# Antibody contacts on holo-[acyl-carrier-protein] synthase

This site on holo-[acyl-carrier-protein] synthase from Shewanella baltica posed a problem of mixed chemistry. Its helices carried basic residues alongside hydrophobic ones, acidic groups lay close by, and a glycine-rich loop offered mostly backbone. An antibody Fv had to accommodate all of these at once.

Target: MAIVGLGTDIVEIERIQAHVARAGDKLAKRVLTEAELAIYTGHSQPSRYLAKRFAAKEAAAKALGTGIGRGVSFQHIHIGNNEDGAPTIHFTEGALARLQQLKATVGHISIADEKSYAIATVIIESQ

Starting Fv: VH: QVQLVQSGAEVKKPGSSVKVSCKASGGTFTYYSIHWVRQAPGQGLEWIGRIRADYGIANYNQKFKGRATITADKSTSTAYMELSSLRSEDTAVYYCARADRGDILPLTYWGQGTLVTVSS VL: QIQLTQSPSSLSASVGDRVTITCSASSSIYDVYWYQQKPGKAPKAWIYYADILQSGVPSRFSGSGSGTDYTLTISSLQPEDFATYYCQQSRYYPFTFGGGTKVEIK

Structure prediction before any mutation:
Amino acid sequence: MAIVGLGTDIVEIERIQAHVARAGDKLAKRVLTEAELAIYTGHSQPSRYLAKRFAAKEAAAKALGTGIGRGVSFQHIHIGNNEDGAPTIHFTEGALARLQQLKATVGHISIADEKSYAIATVIIESQ
Amino acid sequence: QVQLVQSGAEVKKPGSSVKVSCKASGGTFTYYSIHWVRQAPGQGLEWIGRIRADYGIANYNQKFKGRATITADKSTSTAYMELSSLRSEDTAVYYCARADRGDILPLTYWGQGTLVTVSS
Amino acid sequence: QIQLTQSPSSLSASVGDRVTITCSASSSIYDVYWYQQKPGKAPKAWIYYADILQSGVPSRFSGSGSGTDYTLTISSLQPEDFATYYCQQSRYYPFTFGGGTKVEIK
């Protein structure tokens, strides 16, 4: 068992808020999966939710060693929560292919925020 | 106030190489993708490629495969585009332009352009 | 790669005319981004996400479309609108541009 990838990312929430104010849900539709978009639409703080997912998916792509691009898109990275409310991460399509190329089996994620910033850290692990 | 300042015009012979610089100021360089776009005289815009400054990872238009190399130097906030094996049809104005990271368009800030003339 | 076909390639119009420029993609894309370019100048971002105007762009400009077919419309052409307009897509590398539409004064 080994860590084969690590990524972190920080996002200024006001930058995301500005995007949403100008373009409505356009950024959300690019970044969020269908399941995540359903949560976003009903969320009491949608811009903060989006900022956390943006940071999470950038961190995940960094951990995969590609960044967003090179066959890994925001849509391939799925952020949910377990029964304890802790964030979870799953990969599909190009991100899954990259995960398998690294001989990795599982991702771990932590997300934190403060007034102005959201941060995410992703670890990719072989089993 | 974001500025992208490019290196000066160049005159090159066929078969040689050119390296154009693009220095960014007025922001955090690693939060952006730097794109390279060229425009031959009287012609349209042609996307060459881009670099993610936070990773140093580039993507290219396949038309320039093997001839274009895009790099970035975080310490100087400068991106570079090198084009080798120049031909007369590579005569163009070369622009750098900035997108938000994650390739969130549009290209909001543009350099002033660098004319590269390839003549025998 | 995605080919963007702009129509017309050029047009001549009078001040006050309604002008429509089209951009058609060879397959479905998320959105297009429009740029205005005047001779000797770098392009300017003009419309993003197909239909959102950049700050400072006059309200006589509008954009629309989805999937493969997009338009830029100028409701009442003004002298400062004579320029070349380009569309761009960002779903697939390379991030291709359309061939441009030159709008000229008649």
């Amino acid at each position: 068992m080994a860590i084969v990838g690590l990524g972190t990312d920080i996002v200024e929430i006001e930058r995301i808020q500005a995007h949403v104010a100008r373009a409505g849900d356009k950024l959300a539709k690019r970044v969020l999966t269908e399941a995540e978009l359903a949560i976003y639409t009903g969320h009491s703080q949608p811009s903060r939710y989006l900022a956390k997912r943006f940071a999470a998916k950038e961190a995940a792509a960094k951990a995969l060693g590609t960044g967003i691009g090179r066959g890994v898109s925001f849509q391939h990275i799925h952020i949910g929560n377990n029964e304890d409310g802790a964030p979870t991460i799953h990969f599909t399509e190009g991100a899954l292919a990259r995960l398998q190329q690294l001989k990795a089996t599982v991702g771990h994620i932590s997300i934190a925020d403060e007034k102005s910033y959201a941060i995410a850290t992703v670890i990719i692990e072989s089993q | 106030q974001v500025q992208l300042v490019q290196s000066g015009a160049e005159v090159k012979k066929p078969g040689s190489s050119v390296k154009v610089s693009c220095k960014a100021s007025g922001g955090t360089f690693t939060y952006y993708s730097i794109h390279w776009v060229r425009q031959a005289p009287g012609q349209g815009l042609e996307w060459i490629g881009r670099i993610r400054a936070d990773y140093g990872i580039a993507n290219y238009n396949q038309k320039f495969k093997g001839r274009a190399t895009i790099t970035a130097d975080k310490s100087t906030s400068t991106a570079y585009m090198e084009l080798s094996s120049l031909r007369s049809e590579d005569t163009a104005v070369y622009y750098c332009a900035r997108a938000d990271r994650g390739d969130i368009l549009p290209l909001t800030y543009w350099g002033q352009g660098t004319l590269v003339t390839v003549s025998s | 790669q995605i080919q963007l076909t702009q129509s017309p390639s050029s047009l001549s119009a009078s001040v006050g005319d309604r002008v429509t420029i089209t951009c058609s993609a060879s397959s479905s894309i998320y959105d297009v981004y429009w740029y205005q370019q005047k001779p000797g100048k770098a392009p300017k971002a003009w419309i993003y996400y197909a239909d959102i105007l950049q700050s400072g762009v006059p309200s006589r400009f509008s954009g629309s479309g989805s999937g493969t077919d997009y338009t830029l419309t100028i409701s009442s052409l003004q002298p400062e609108d004579f320029a070349t307009y380009y569309c761009q897509q960002s779903r697939y590398y390379p991030f291709t541009f359309g061939g441009g539409t030159k709008v000229e004064i008649k």

Structures and outcomes alike were inferred from computed models of the interface, not measured. HC and LC mark the binder's heavy and light chains, and unprefixed residues belong to the target. Numbering is sequential along each chain. The parent is the best design at each point, and it changed only when a candidate improved on it.

## CDR-L2 and CDR-H2

The first candidate, LC Y49T, replaced a tyrosine that lay against H19, A23 and K26 and made a backbone hydrogen bond with K26. The result was a predicted loss. The Fv sat differently, with the threonine making a backbone hydrogen bond to K115, so the ring had probably helped position it on the helix.

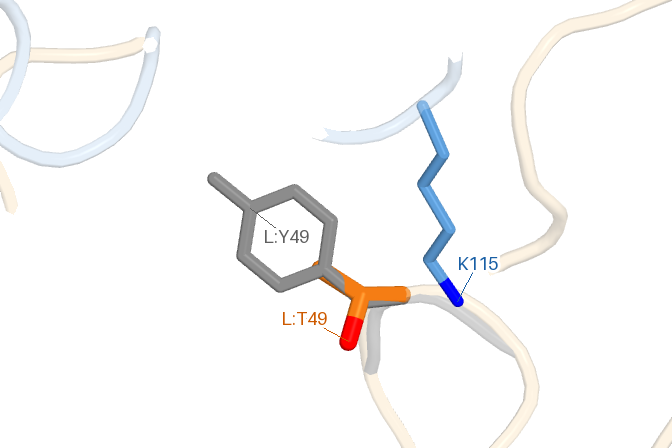
LC Y49T near K115, with the old binder laid onto the new pose; close-ups show old side chains in gray, new ones in orange and target residues in blue. Each close-up shows one of several predicted models, with close polar atoms joined by dashes; a bond that most other predictions lack is treated as absent in the text.

HC Y55H changed a tyrosine resting on K62 and G67. The calculation strongly disfavored it. No reliable pose emerged, leaving only the suggestion that a smaller, more polar ring was a poor substitute.

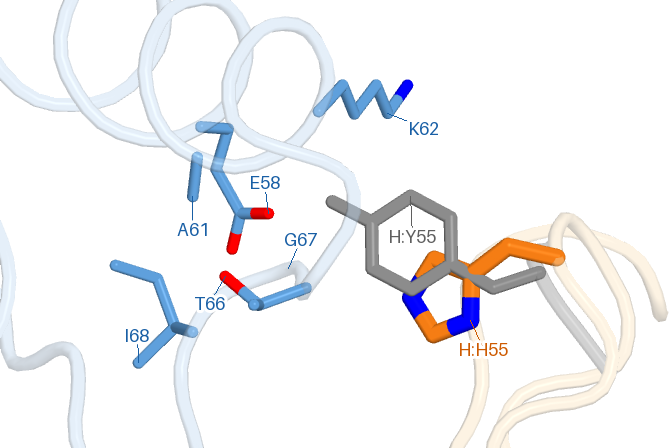
HC Y55H laid onto the parent's pose, near K62, G67 and their neighbors.

LC D51W put tryptophan in place of an aspartate paired with K26. The predicted effect was about neutral. The Fv took a different pose in which the tryptophan had no steady partner, so the salt bridge seemed dispensable, at least in that arrangement.

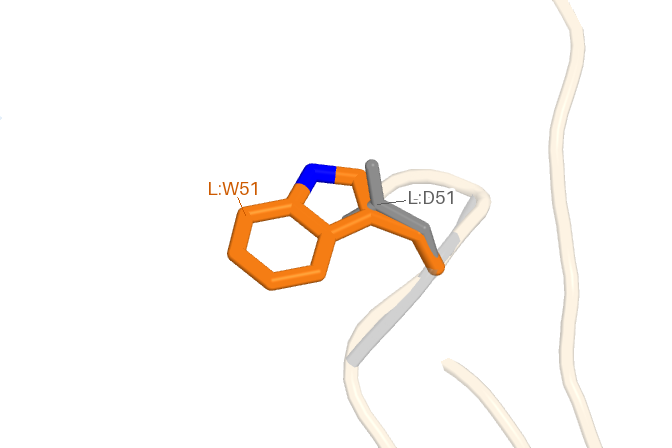
LC D51W, with the old binder laid onto the new pose and no target residue close enough to draw.

In LC I52T, an isoleucine touching A23 became threonine. The predicted effect was negative. The pose changed and the threonine held no lasting contact, perhaps because a polar group suited the alanine's methyl less well.

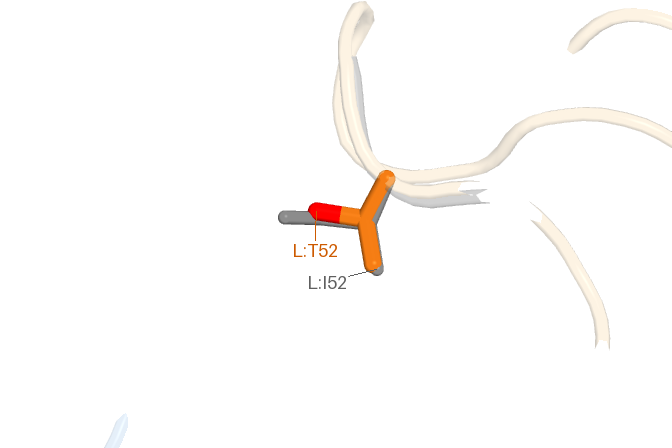
LC I52T, with the old binder laid onto the new pose and no target residue within drawing range.

HC Y55N exchanged the ring over K62 and G67 for a short amide. A large predicted loss followed. The complex could not be placed with confidence, so lost packing was a plausible but unconfirmed cause.

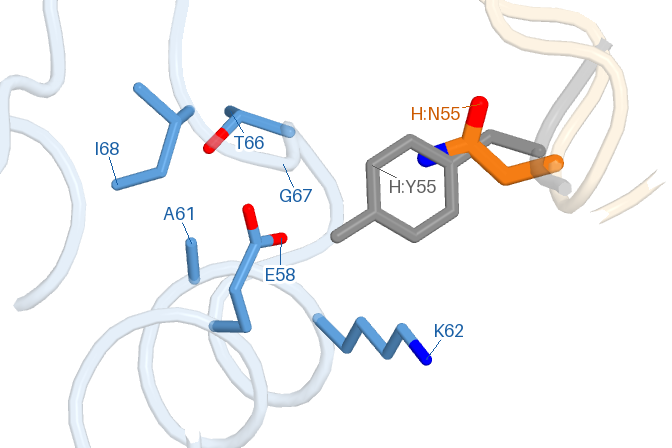
HC Y55N laid onto the parent's pose, beside K62, T66 and G67.

HC R52F substituted phenylalanine for the arginine that formed a salt bridge with E58. It was heavily disfavored by the calculation. There was no dependable pose to inspect, although a neutral ring would be unable to balance the glutamate's charge.

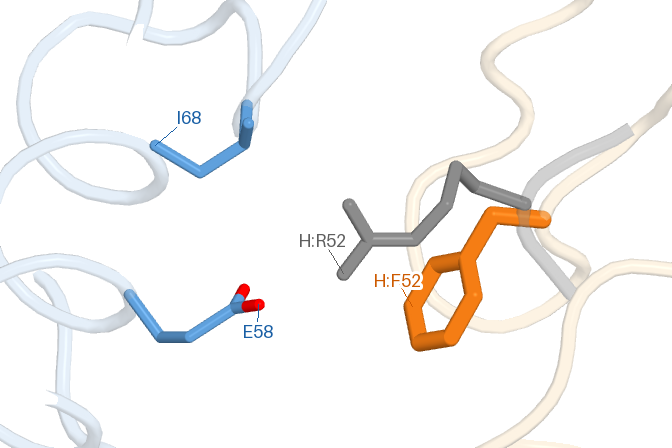
HC R52F laid onto the parent's pose, with E58 and I68.

HC Y55S put serine at the position covering K62 and G67. Its predicted effect was negative, though less so than that of histidine or asparagine. Serine made no steady contact, which again pointed to the value of tyrosine's packing but did not explain the milder penalty.

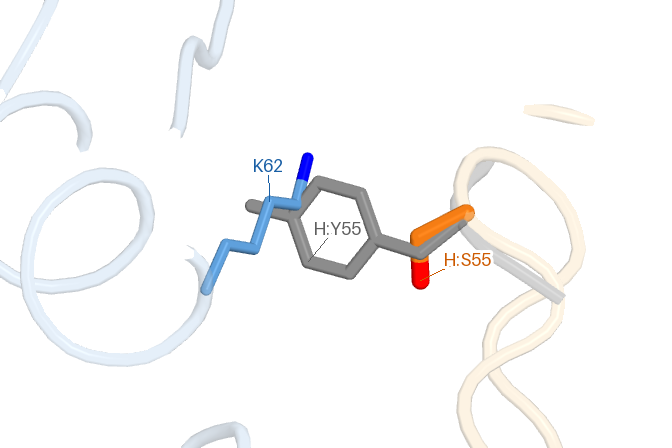
HC Y55S near K62, with the old binder laid onto the new pose.

## CDR-H3 and the flanking charges

HC R101I replaced an arginine that paired with D9 and hydrogen-bonded to the I10 backbone while sitting near the like charge of R15. This brought a predicted gain, and the candidate became the parent. Isoleucine nestled against R15, H19 and F54. Elsewhere, HC Y32 met R15, HC R52 added a salt bridge to D9, and HC D100 switched from R15 to R22. Nonpolar packing and relief of repulsion probably outweighed the lost polar bonds.

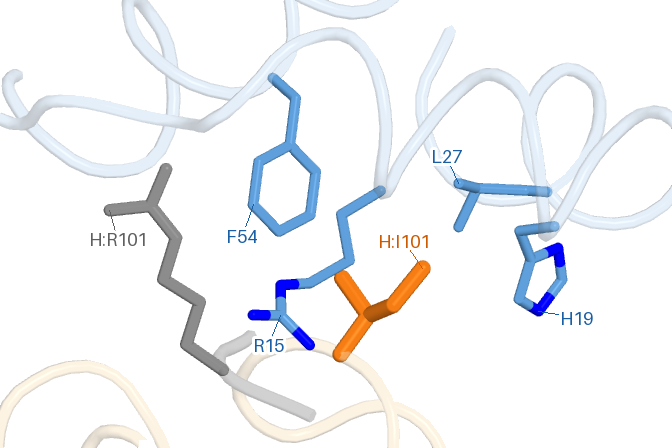
HC R101I among R15, H19, L27 and F54, with the old binder laid onto the new pose.

LC Y48E altered a framework tyrosine that hydrogen-bonded to R22 and touched A23. The calculation favored it, and it was carried forward. The glutamate lay along R22 and formed a salt bridge with it, while HC D100 let go of R22 and HC Y32 left R15. An acid apparently suited this basic stretch of helix better than a neutral ring.

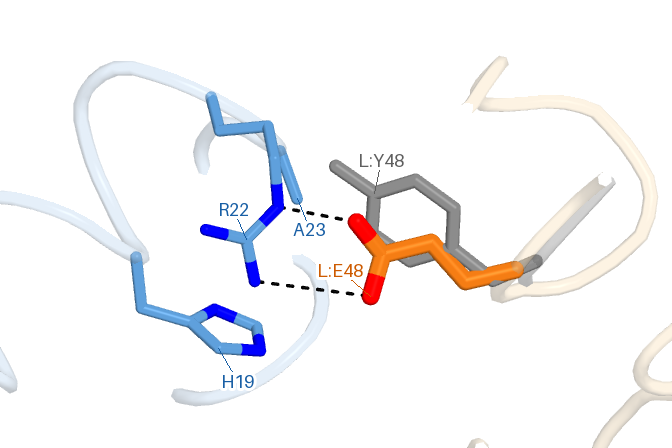
LC Y48E beside H19, R22 and A23.

HC R52K changed the arginine that now bridged D9 and E58, close to the positive K62. The prediction was essentially unchanged, so the parent kept arginine. Lysine paired with E58 alone, HC Y31 reached R15, and HC I104 lost F74. Set beside the phenylalanine result, this suggested that positive charge mattered more than arginine's particular shape.

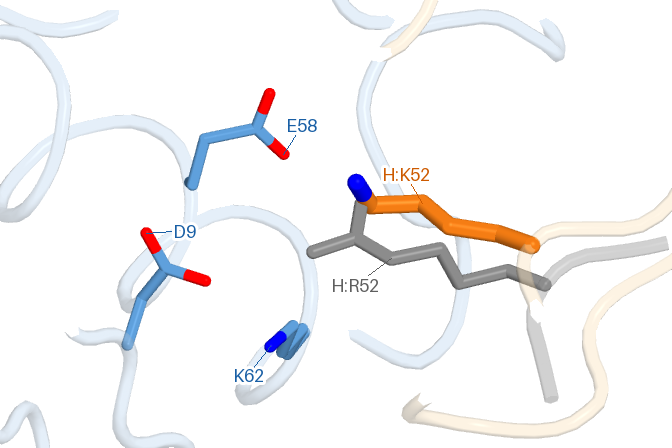
HC R52K with D9, E58 and K62.

## The K62 region and the H19 to R30 face

One candidate combined HC Y31V, HC D54Y, HC Y55D and LC Y30E. In the parent, HC Y31 touched I10, HC D54 paired with K62 near the like-charged D9, HC Y55 rested on K62, and LC Y30 lay against R30. The predicted effect was strongly negative. Valine kept the I10 contact and glutamate paired with R30, but the two new CDR-H2 residues only grazed K62. Loosening that contact was a likely cause, though no edit was isolated.

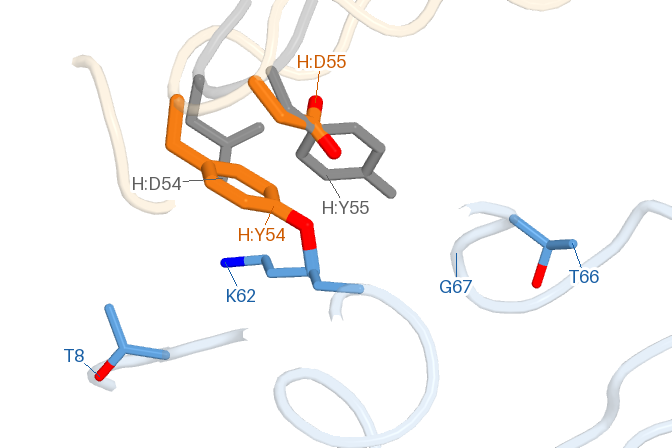
HC Y55D and HC D54Y near T8, K62, T66 and G67.

LC Y49I removed the ring that spanned H19, A23 and K26 and now also hydrogen-bonded to H19. The predicted loss was large. The pose shifted and isoleucine reached only K26, while LC E48 picked up a hydrogen bond to H19. Hydrophobic character alone seemed unable to replace tyrosine's reach and hydroxyl.

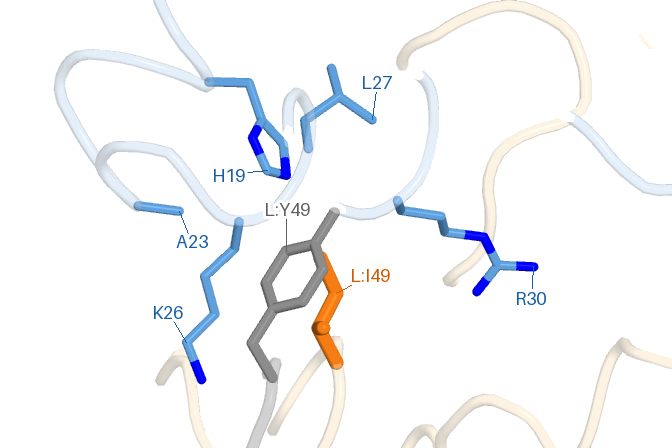
LC Y49I with H19, A23, K26, L27 and R30.

The next candidate joined HC Y31S, HC Y55K and LC Y30T, at tyrosines touching I10, K62 and R30 respectively, with the reversion LC E48Y at the salt bridge to R22. The calculation strongly disfavored the set. Serine and threonine found no stable partners, lysine lay against the like-charged K62, and the restored tyrosine hydrogen-bonded to R22. Lost packing and poorer charge matching may both have contributed.

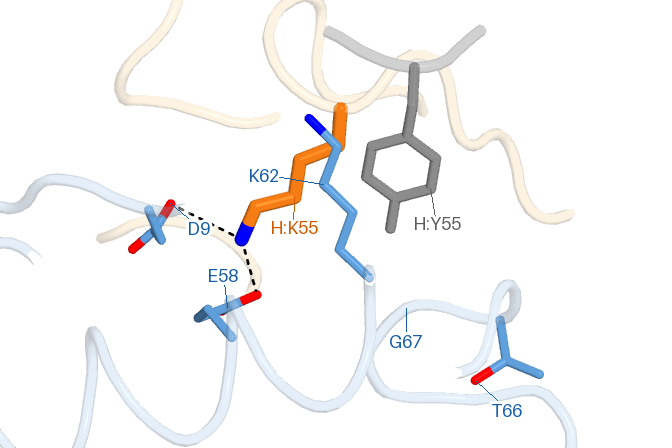
HC Y55K near D9, E58, K62, T66 and G67.

HC D54W and HC I57D were tried together with LC Y49D and LC I52E. The old HC residues contacted K62 and R70 respectively, while the LC pair covered H19, R22, A23 and K26. The outcome was a large predicted loss. Without a trustworthy pose, the cause could not be assigned, but adding acids opposite basic residues was evidently not enough.

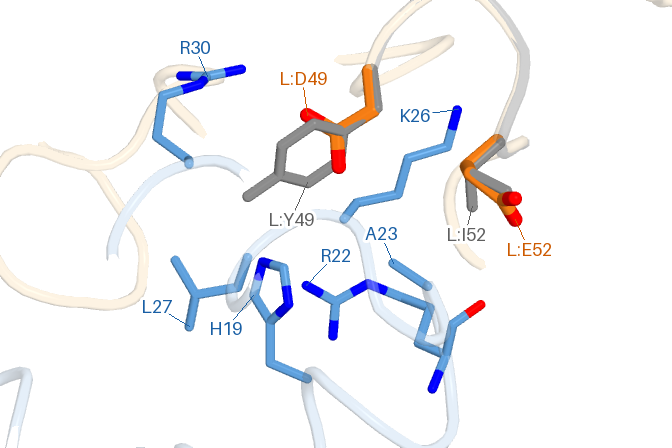
LC Y49D and LC I52E laid onto the parent's pose, near H19, R22, A23 and K26.

Another candidate carried HC Y31V, HC Y32E, HC R50T and LC Y49D. Beforehand, HC Y31 touched I10, HC Y32 had no steady partner, HC R50 brushed I68, and LC Y49 spanned H19, A23 and K26. The predicted effect was sharply negative. Salt bridges nevertheless formed from HC E32 to R15, LC D49 to R30 and LC D31 to K26. The aspartate at LC position 49 kept K26 but lost H19 and A23, valine scarcely reached I10, and threonine held no contact. Losing LC Y49 plausibly contributed, given the single edits there.

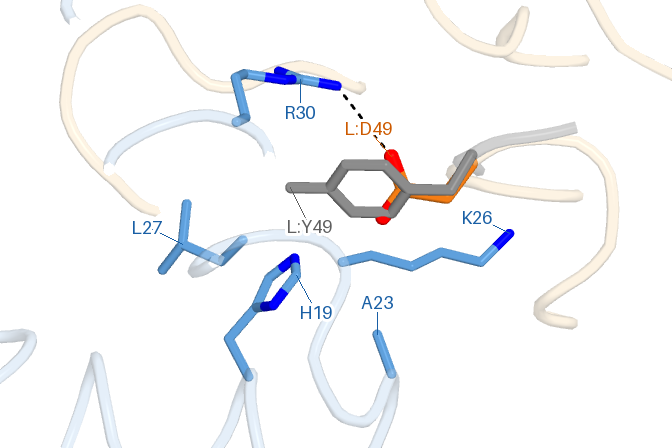
LC Y49D with H19, A23, K26, L27 and R30.

## Around L27, R30 and the glycine-rich loop

HC R52K, HC I101L, LC Y30D and LC S90N were made together. In the parent, HC R52 paired with D9 and E58, HC I101 touched R15, H19 and F54, LC Y30 leaned on R30, and LC S90 only skimmed it. The calculation favored this candidate, which became the parent. Leucine fitted against H19, L27 and F54. R30 gained a salt bridge from the aspartate, hydrogen bonds from the asparagine and packing from HC I104, which left F54. HC L105 met H19, while the lysine sat near K62 without a salt bridge. Fuller engagement of R30 and rearranged hydrophobic packing could explain the gain, but no single edit could be credited.

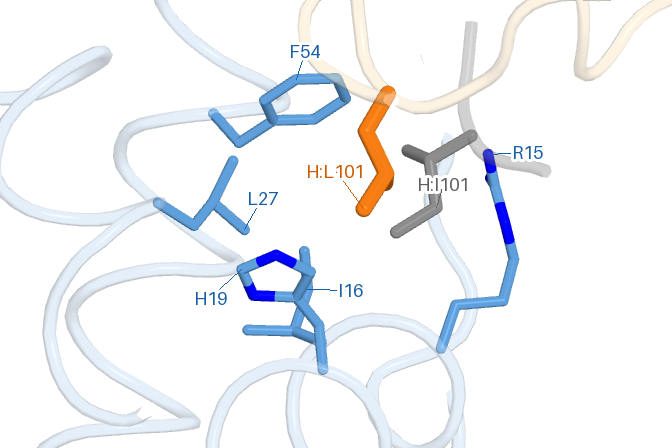
HC I101L among R15, I16, H19, L27 and F54.

HC Y55L placed an aliphatic side chain where tyrosine covered K62 and G67. It gave a predicted loss. Leucine retained K62 but not G67, and HC I57 lost contact with T66. As with the other substitutions here, the broad tyrosine ring appeared to fit this surface better.

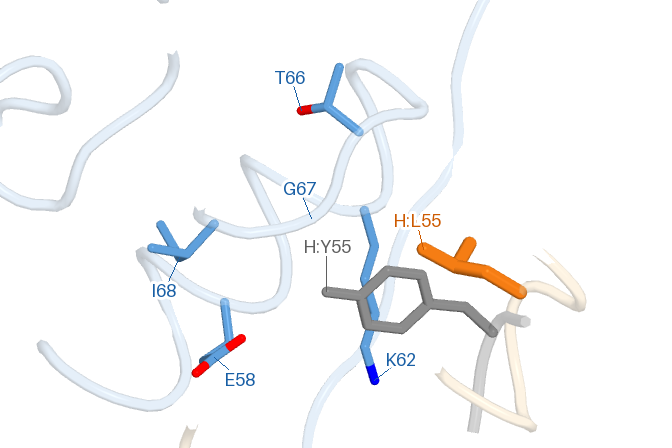
HC Y55L beside E58, K62, T66, G67 and I68.

## The interface as a whole

The best design carried HC R52K, HC R101L, LC Y30D, LC Y48E and LC S90N. It showed a large predicted gain over the start, and its interface was modelled with confidence.

Final Fv: VH: QVQLVQSGAEVKKPGSSVKVSCKASGGTFTYYSIHWVRQAPGQGLEWIGRIKADYGIANYNQKFKGRATITADKSTSTAYMELSSLRSEDTAVYYCARADLGDILPLTYWGQGTLVTVSS VL: QIQLTQSPSSLSASVGDRVTITCSASSSIDDVYWYQQKPGKAPKAWIEYADILQSGVPSRFSGSGSGTDYTLTISSLQPEDFATYYCQQNRYYPFTFGGGTKVEIK

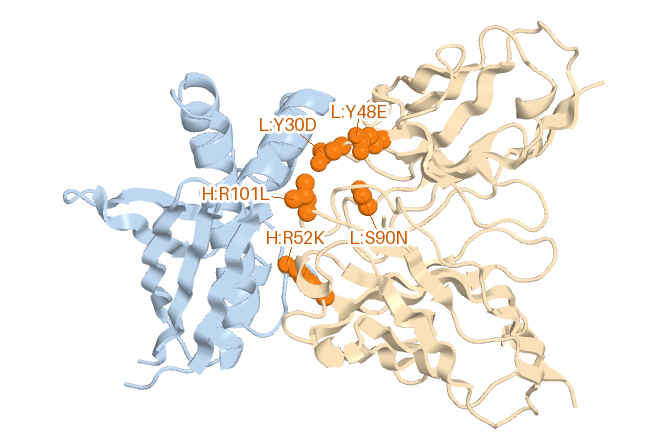
The whole final complex, with the target in pale blue, the binder in pale orange and side chains that differ from the start as orange spheres.

The predictions favored two tyrosine anchors: LC Y49 across H19, A23 and K26, and HC Y55 over K62 and G67. Every candidate that replaced either was disfavored. At HC position 101, they preferred a branched hydrophobic residue, facing H19 and F54, to an arginine near R15. They also favored an acid at LC position 48 opposite R22 and, within a combined change, aspartate at LC position 30 and asparagine at LC position 90 around R30.

HC position 52 accepted arginine or lysine but not phenylalanine, and LC position 52 did better with isoleucine than threonine. The main thing to avoid was trading the anchors' packing for charge: on this largely basic site, added acids accompanied predicted gains only when both tyrosines stayed in place.